User: The target is a glutaredoxin-related protein from Bacilli.

Target sequence: MSKHILYYSSLCPDTTPFVAELDKLDLEYEKVDITASMANLKEFLRLRDERQEFEERKKWGFVGVPCLVTKTGRCIFELSELNGTACGFVPIEP

Starting minibinder: SSEAEFLRRINALGERMLRLKREGSPGAQREFARVLHEFLDVVRKYGTPSTDGAVLAILRKFAQ

A model of the two together, with the target as the first chain:
């Protein structure tokens, strides 16, 4: 079964506000700290290399965390995609 | 050896990241992100299980 997965690290200053908004959504999700183990880092880097959504991040020199990968496969990077303020907002399936 | 070259490269990138972190200016923060990207790319392409400890030791300096 799929679940929501948050990839994060303290290397990216945006983690704290992103998690605060995510926690308001009352979603069950797994957290993967990419700096806690090589297994976690390699898992994230495979995702980063495979997904088109990371290409803009890679172009501008960003690691790409925080990143929520929803159970339906969306990659969410921005606070506005969590709190409903993004143009074309799509709610996250519970 | 290729392992020795890998270790030299990740250590050099790590030292650059430390200097940029100490500087702390907006320009240094942008450059830090770019150097971290290169570090992660090198690890993905050339890392081996025998070097995992060295990689994590560098990253943990910036996770705290």
């Amino acid at each position: 079964m799929s679940k929501h997965i948050l990839y994060y690290s303290s290397l990216c200053p945006d983690t704290t506000p992103f998690v605060a908004e995510l926690d308001k959504l009352d979603l069950e999700y797994e957290k993967v700290d990419i700096t806690a183990s090589m297994a976690n880092l390699k898992e994230f880097l495979r995702l980063r290399d495979e997904r088109q959504e990371f290409e803009e991040r890679k172009k501008w020199g960003f690691v790409g965390v925080p990143c929520l990968v929803t159970k339906t496969g969306r990659c969410i990077f921005e606070l506005s995609e969590l709190n409903g303020t993004a143009c074309g907002f799509v709610p996250i399936e519970p | 050896s290729s392992e020795a070259e890998f270790l030299r490269r990740i250590n050099a990138l790590g030292e650059r990241m430390l200097r940029l972190k100490r500087e702390g200016s907006p320009g240094a923060q942008r450059e830090f992100a770019r150097v971290l990207h290169e570090f992660l790319d090198v690890v993905r392409k050339y890392g081996t299980p025998s070097t995992d400890g060295a990689v994590l030791a560098i990253l943990r300096k910036f996770a705290q």

Every structure and binding outcome here comes from prediction rather than measurement.

What does L40N do in the binder's second helix?

Model: The starting design has no reliable placement on the target, so Leu40 has no contacts to assign. The mutation is predicted to be deleterious. The variant cannot be placed reliably either, so contacts don't explain the loss. The starting design remains the template, the best design so far and the one that receives each mutation.

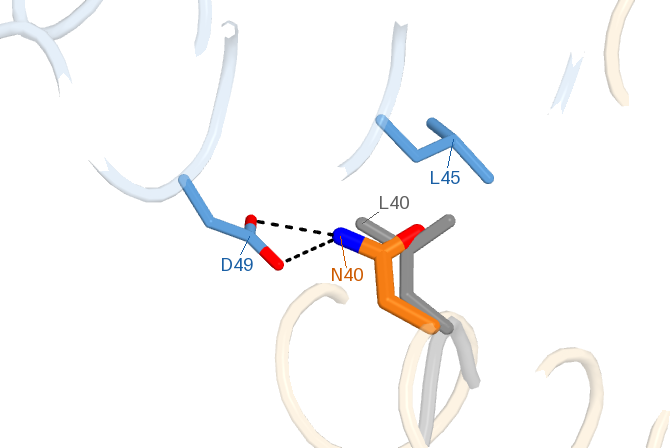
L40N near target Leu45 and Asp49, with the old binder laid onto the new pose, the old side chain gray, the new one orange and target residues blue. Here and below, any dashes link polar atoms that lie close in one sampled model; the text goes by what most predictions agree on, which may be fewer bonds.

User: What about L56M, in the third helix?

Model: Leu56 likewise has no dependable contacts. Methionine brings a predicted gain, and this variant becomes the template. The binder now settles into a defined position, with Met56 against target Ser37 and Met38. A flexible, unbranched side chain may fit this surface better than leucine does.

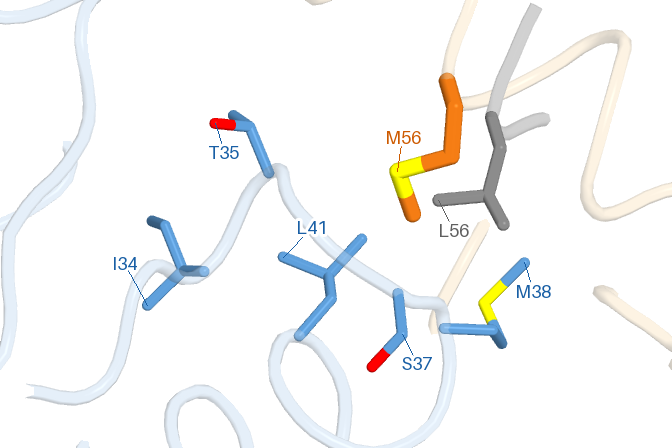
L56M beside target Ile34, Thr35, Ser37, Met38 and Leu41.

User: How does T48S fare?

Model: Thr48 lies in a binder loop and makes no consistent contact with the target. The mutation is predicted to be neutral. Serine finds no partner either, and although binder His37 gains a hydrogen bond to the backbone of target Phe62, the template keeps threonine.

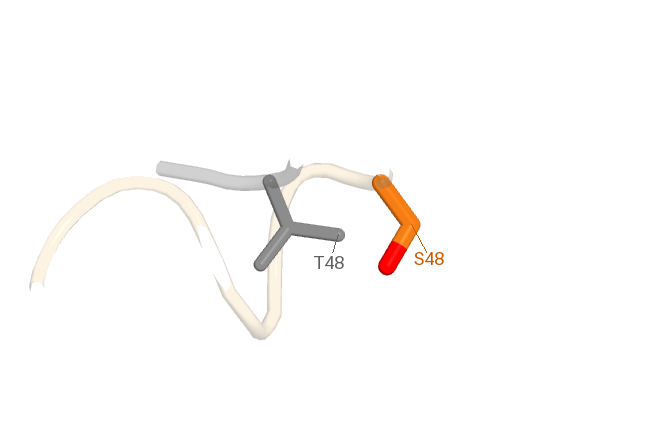
T48S, with no target residue near enough to draw.

User: And L59F?

Model: Leu59, in the binder's third helix, rests against target Thr35. The result is a large predicted gain, so Phe59 joins the template. The ring keeps Thr35 and also reaches target Leu11, while binder Lys21 and His37 gain hydrogen bonds to the backbones of target Leu11 and Phe62, respectively. The larger nonpolar side chain probably bridges two target loops and steadies the whole binder.

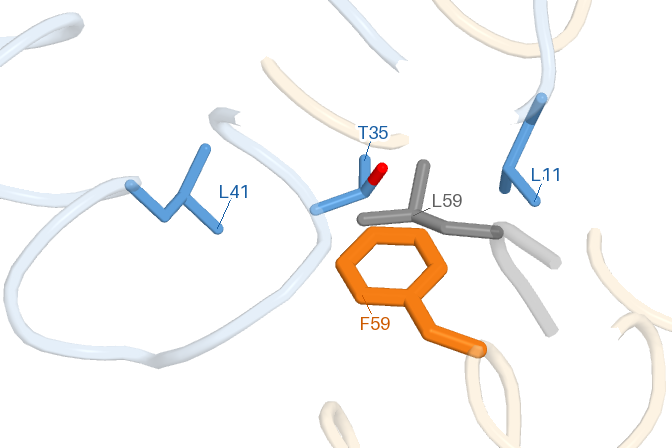
L59F among target Leu11, Thr35 and Leu41.

User: What happens with K21F?

Model: Lys21 makes that hydrogen bond to target Leu11 from the binder's first helix. No change in binding is predicted. Phenylalanine lies against Leu11 instead, so nonpolar contact may make up for the missing bond. The template retains lysine.

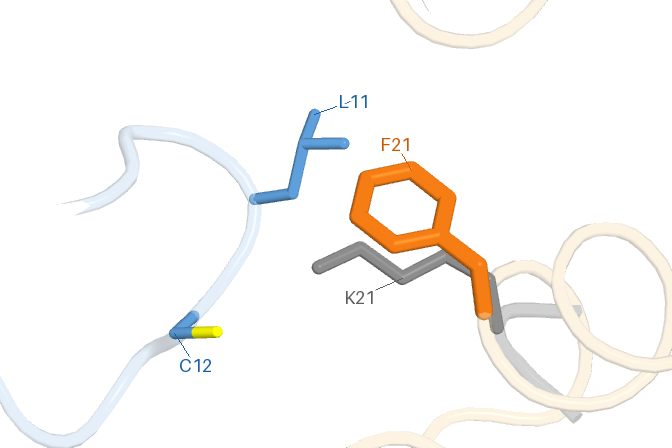
K21F next to target Leu11 and Cys12.

User: What does D52V do?

Model: Asp52, in the binder's third helix, touches target Met38 and forms a salt bridge with target Lys42. Valine is predicted to be strongly deleterious, and the binder no longer has a trustworthy placement. Valine cannot pair with lysine's positive charge, which suggests that the salt bridge helps anchor this helix.

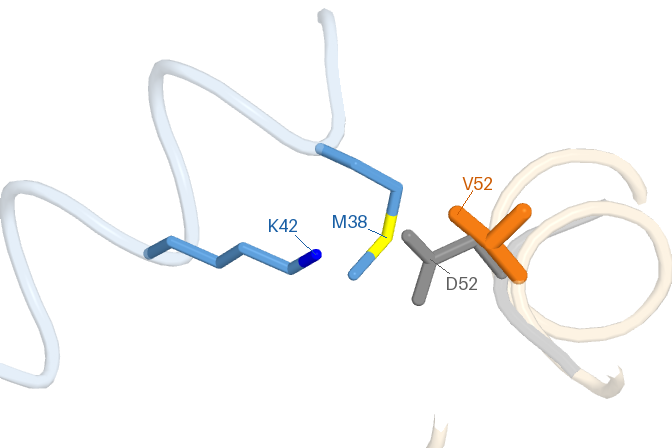
D52V laid onto the template's pose, near target Met38 and Lys42.

User: Back at position 40, what about L40R?

Model: In the current template, Leu40 nestles against target Leu41 and Val63. Arginine causes a large predicted loss and leaves the binding position uncertain. Burying a charge among these hydrophobic residues is probably costly, and a need for a nonpolar side chain would also fit the earlier result with asparagine.

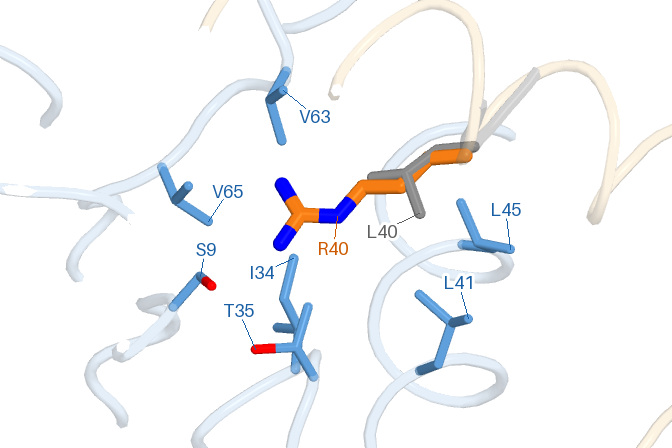
L40R superposed on the template's pose, with target residues including Leu41, Leu45 and Val63.

User: How does L36W compare with the template?

Model: Leu36, in the binder's second helix, contacts target Val63. This one is a predicted loss. Tryptophan reaches target Leu11 and Thr35 as well as Val63, but binder Lys21 loses its hydrogen bond to the Leu11 backbone. The bulky ring may crowd a patch that binder Phe59 already occupies, so touching more of the target need not mean fitting it better.

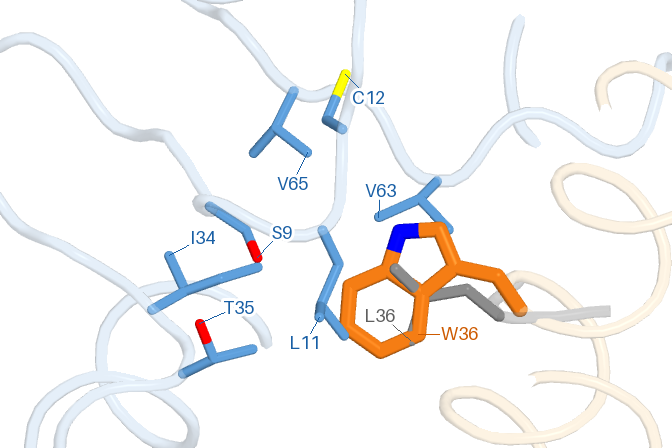
L36W with nearby target residues, including Leu11, Thr35 and Val63.

User: And M56F?

Model: Binder Met56 lies along target Ala36, Ser37 and Met38. Phenylalanine here is predicted to be highly deleterious. It touches the same residues, so the contacts alone offer no explanation. Perhaps methionine follows this surface in a way that neither a rigid ring nor branched leucine can.

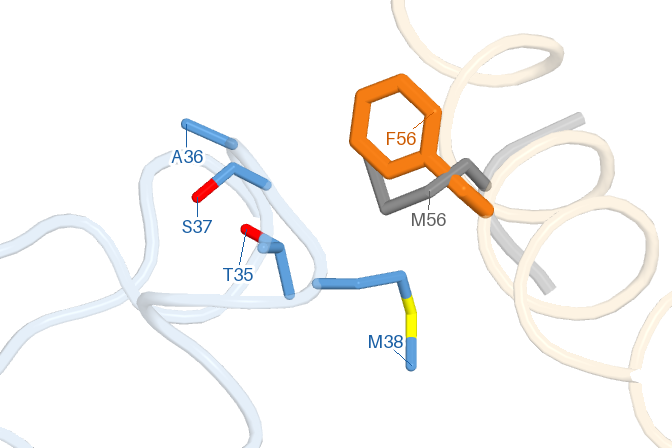
M56F alongside target Thr35, Ala36, Ser37 and Met38.

User: What is the prediction for F59K?

Model: Binder Phe59 spans target Leu11 and Thr35. A large predicted loss follows the switch to lysine, and the variant has no well-defined position on the target. A slender, charged chain is probably a poor substitute for the ring's broad nonpolar face.

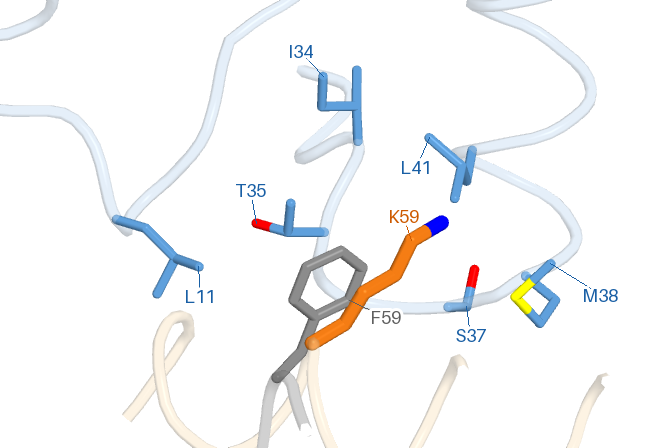
F59K laid onto the template's pose, with target residues including Leu11, Thr35 and Leu41.

User: What about H37A?

Model: His37, in the binder's second helix, hydrogen bonds to target Arg48 and the backbone of target Phe62, and touches target Lys58, Gly61, Phe62 and Val63. Alanine is predicted to be beneficial and is carried into the template. It gives up the hydrogen bonds and Lys58 but stays against Gly61, Phe62 and Val63, while binder Leu40 picks up target Leu45. The small side chain may let the helix sit more snugly, and histidine's bonds may not have repaid the cost of shielding it from water.

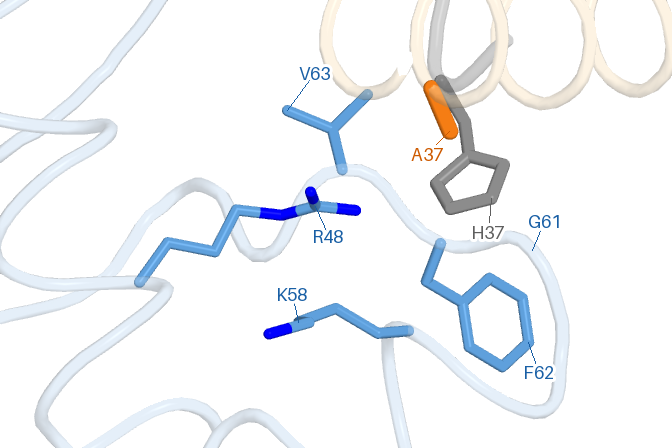
H37A facing target Arg48, Lys58, Gly61, Phe62 and Val63.

User: How does R44A turn out?

Model: Arg44, late in the binder's second helix, touches target Leu45 and Asp49 and forms a salt bridge with the latter. The predicted effect is neutral, so arginine stays. Alanine keeps only Leu45, and binder Met56 loses contact with target Ala36. This salt bridge seems to contribute little, as is common when water can compete for both charges.

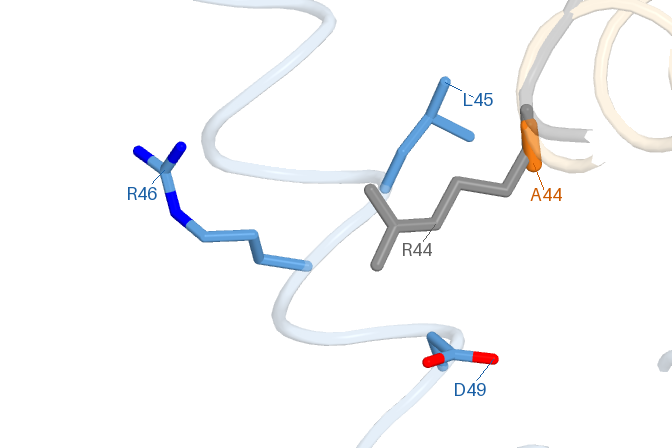
R44A near target Leu45, Arg46 and Asp49.

User: What does F59S do?

Model: Binder Phe59 now meets target Leu41 as well as Leu11 and Thr35. With serine, the predicted loss is large, and the binder cannot be placed with confidence. A small polar group presumably leaves this mostly hydrophobic patch uncovered, consistent with leucine and lysine also falling well short of phenylalanine.

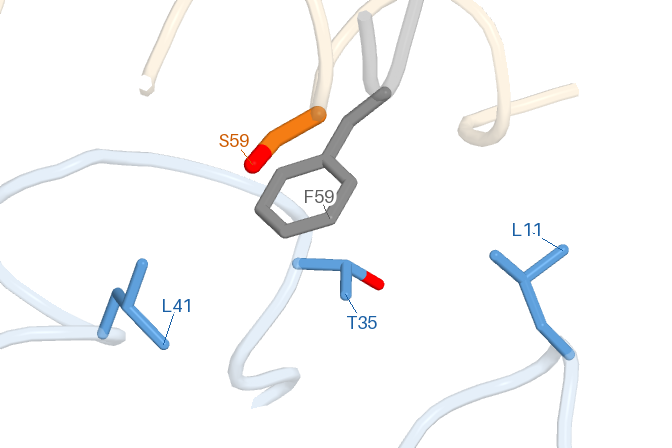
F59S with target Leu11, Thr35 and Leu41.

User: And R44M?

Model: Binder Arg44 again starts against target Leu45 and paired with target Asp49. Methionine is predicted to be neutral and is not adopted. It touches both residues without forming a salt bridge, which supports the inference that this charge pair is dispensable.

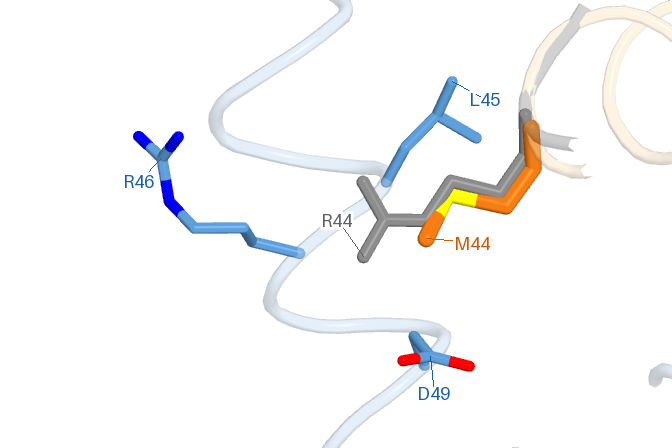
R44M beside target Leu45, Arg46 and Asp49.

User: What about R22Q?

Model: Arg22, in the binder's first helix, has no lasting contact with the target. There is neither a predicted gain nor a loss, and the template is unchanged. Glutamine also stays out of the interface, which is probably why the swap matters so little.

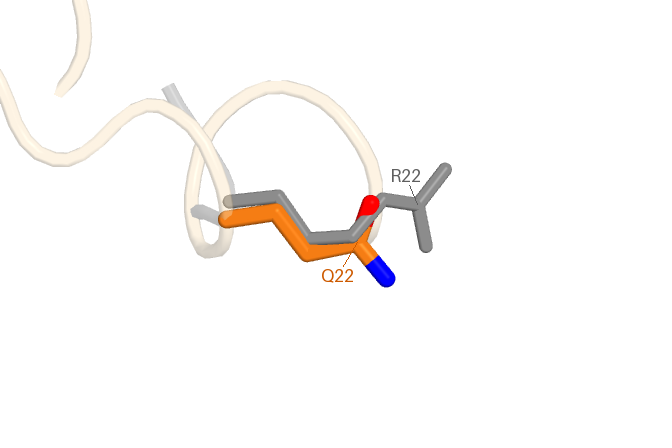
R22Q, with no target residue within drawing range.

User: How does R34G fare?

Model: Arg34, in the binder's second helix, only grazes target Trp60 and Gly61. The prediction is neutral, and arginine is retained. Glycine just brushes Gly61, so this position appears too peripheral for its side chain to add much.

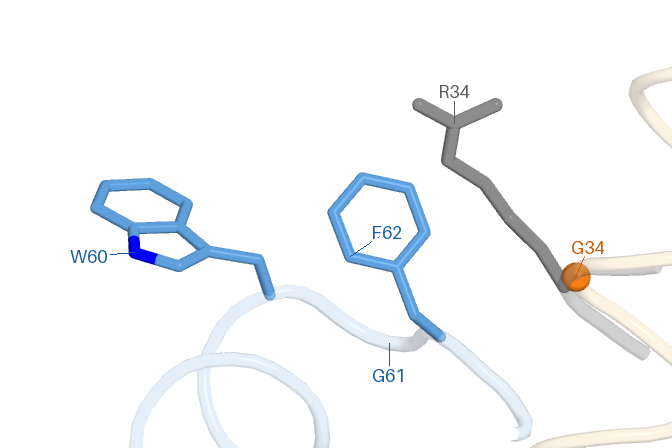
R34G near target Trp60, Gly61 and Phe62.

User: What happens with K45R?

Model: Lys45 sits at the end of the binder's second helix without a regular target partner. Predicted binding is about the same, so lysine stays. Arginine gains no partner, and binder Ala37 loses its contact with target Gly61, apparently at little cost.

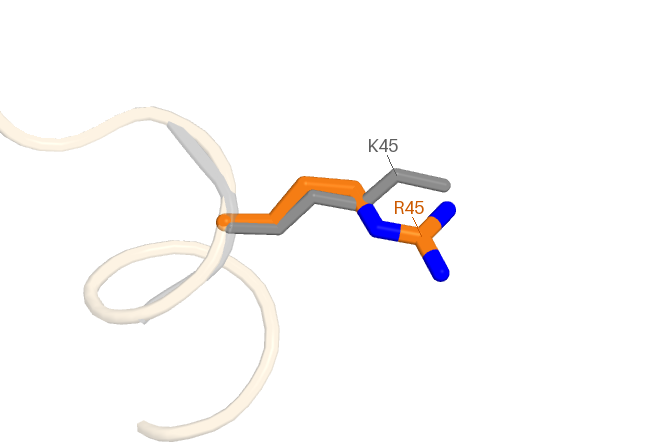
K45R, with no target residue close enough to show.

User: And D52W?

Model: Binder Asp52 still touches target Met38 and pairs with target Lys42. Tryptophan is predicted to be strongly deleterious. It keeps the Met38 contact but loses the salt bridge, and binder Ala37 loses target Gly61. As with valine, the missing negative charge is the likely cause, though bulk may contribute here.

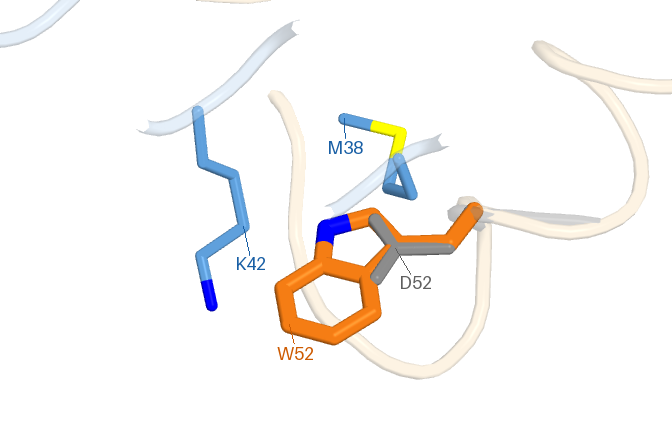
D52W next to target Met38 and Lys42.

User: What about D52E?

Model: The same contacts of binder Asp52, with target Met38 and Lys42, are in play. Glutamate is predicted to be neutral, and the template keeps aspartate. Both the Met38 contact and the salt bridge survive, although binder Ala37 loses target Gly61 and binder Leu40 loses target Leu45. Set beside valine and tryptophan, this suggests that the charge matters more than the exact length of the side chain.

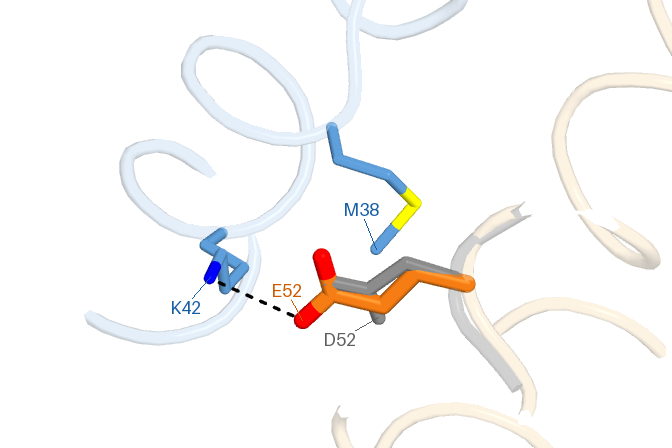
D52E with target Met38 and Lys42.

User: Which design is best overall?

Model: It is the variant carrying L56M, L59F and H37A, which has a confidently modelled interface and shows a large predicted gain over the start.

Its sequence: SSEAEFLRRINALGERMLRLKREGSPGAQREFARVLAEFLDVVRKYGTPSTDGAVMAIFRKFAQ

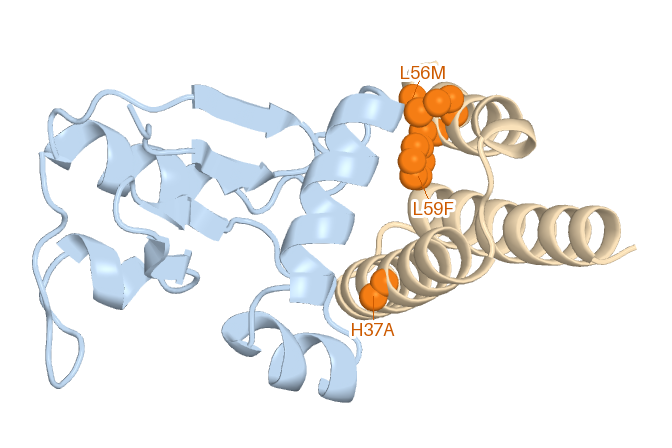
The whole final complex, with the target pale blue, the binder pale orange and the side chains changed by H37A, L56M and L59F as orange spheres.

User: What does this target want from a binder?

Model: The predictions favor a mostly nonpolar face on the binder's second and third helices, with each side chain sized to its site. Position 59 does best with phenylalanine, covering target Leu11, Thr35 and Leu41. Position 56 favors flexible methionine along target Ala36, Ser37 and Met38. Leucine suits position 40, against target Leu41 and Leu45, and position 36, against target Val63. At position 37, small alanine is preferred to histidine beside the target loop from Gly61 to Val63. The charge with the clearest support is an acid at binder position 52, either aspartate or glutamate, paired with target Lys42.

In the final model, binder Phe32 and Phe62 also touch target Leu11, binder Val55 meets target Met38, and binder Asp41 forms a salt bridge with target Arg48, but no variant tests their importance. Binder positions 21, 22, 34, 44, 45 and 48 tolerate the mutations tried, even where a hydrogen bond or salt bridge disappears.

The predictions argue against giving the binder polar or charged side chains at 40 and 59, bulky rings at 36 and 56, or a nonpolar replacement for the acid at 52.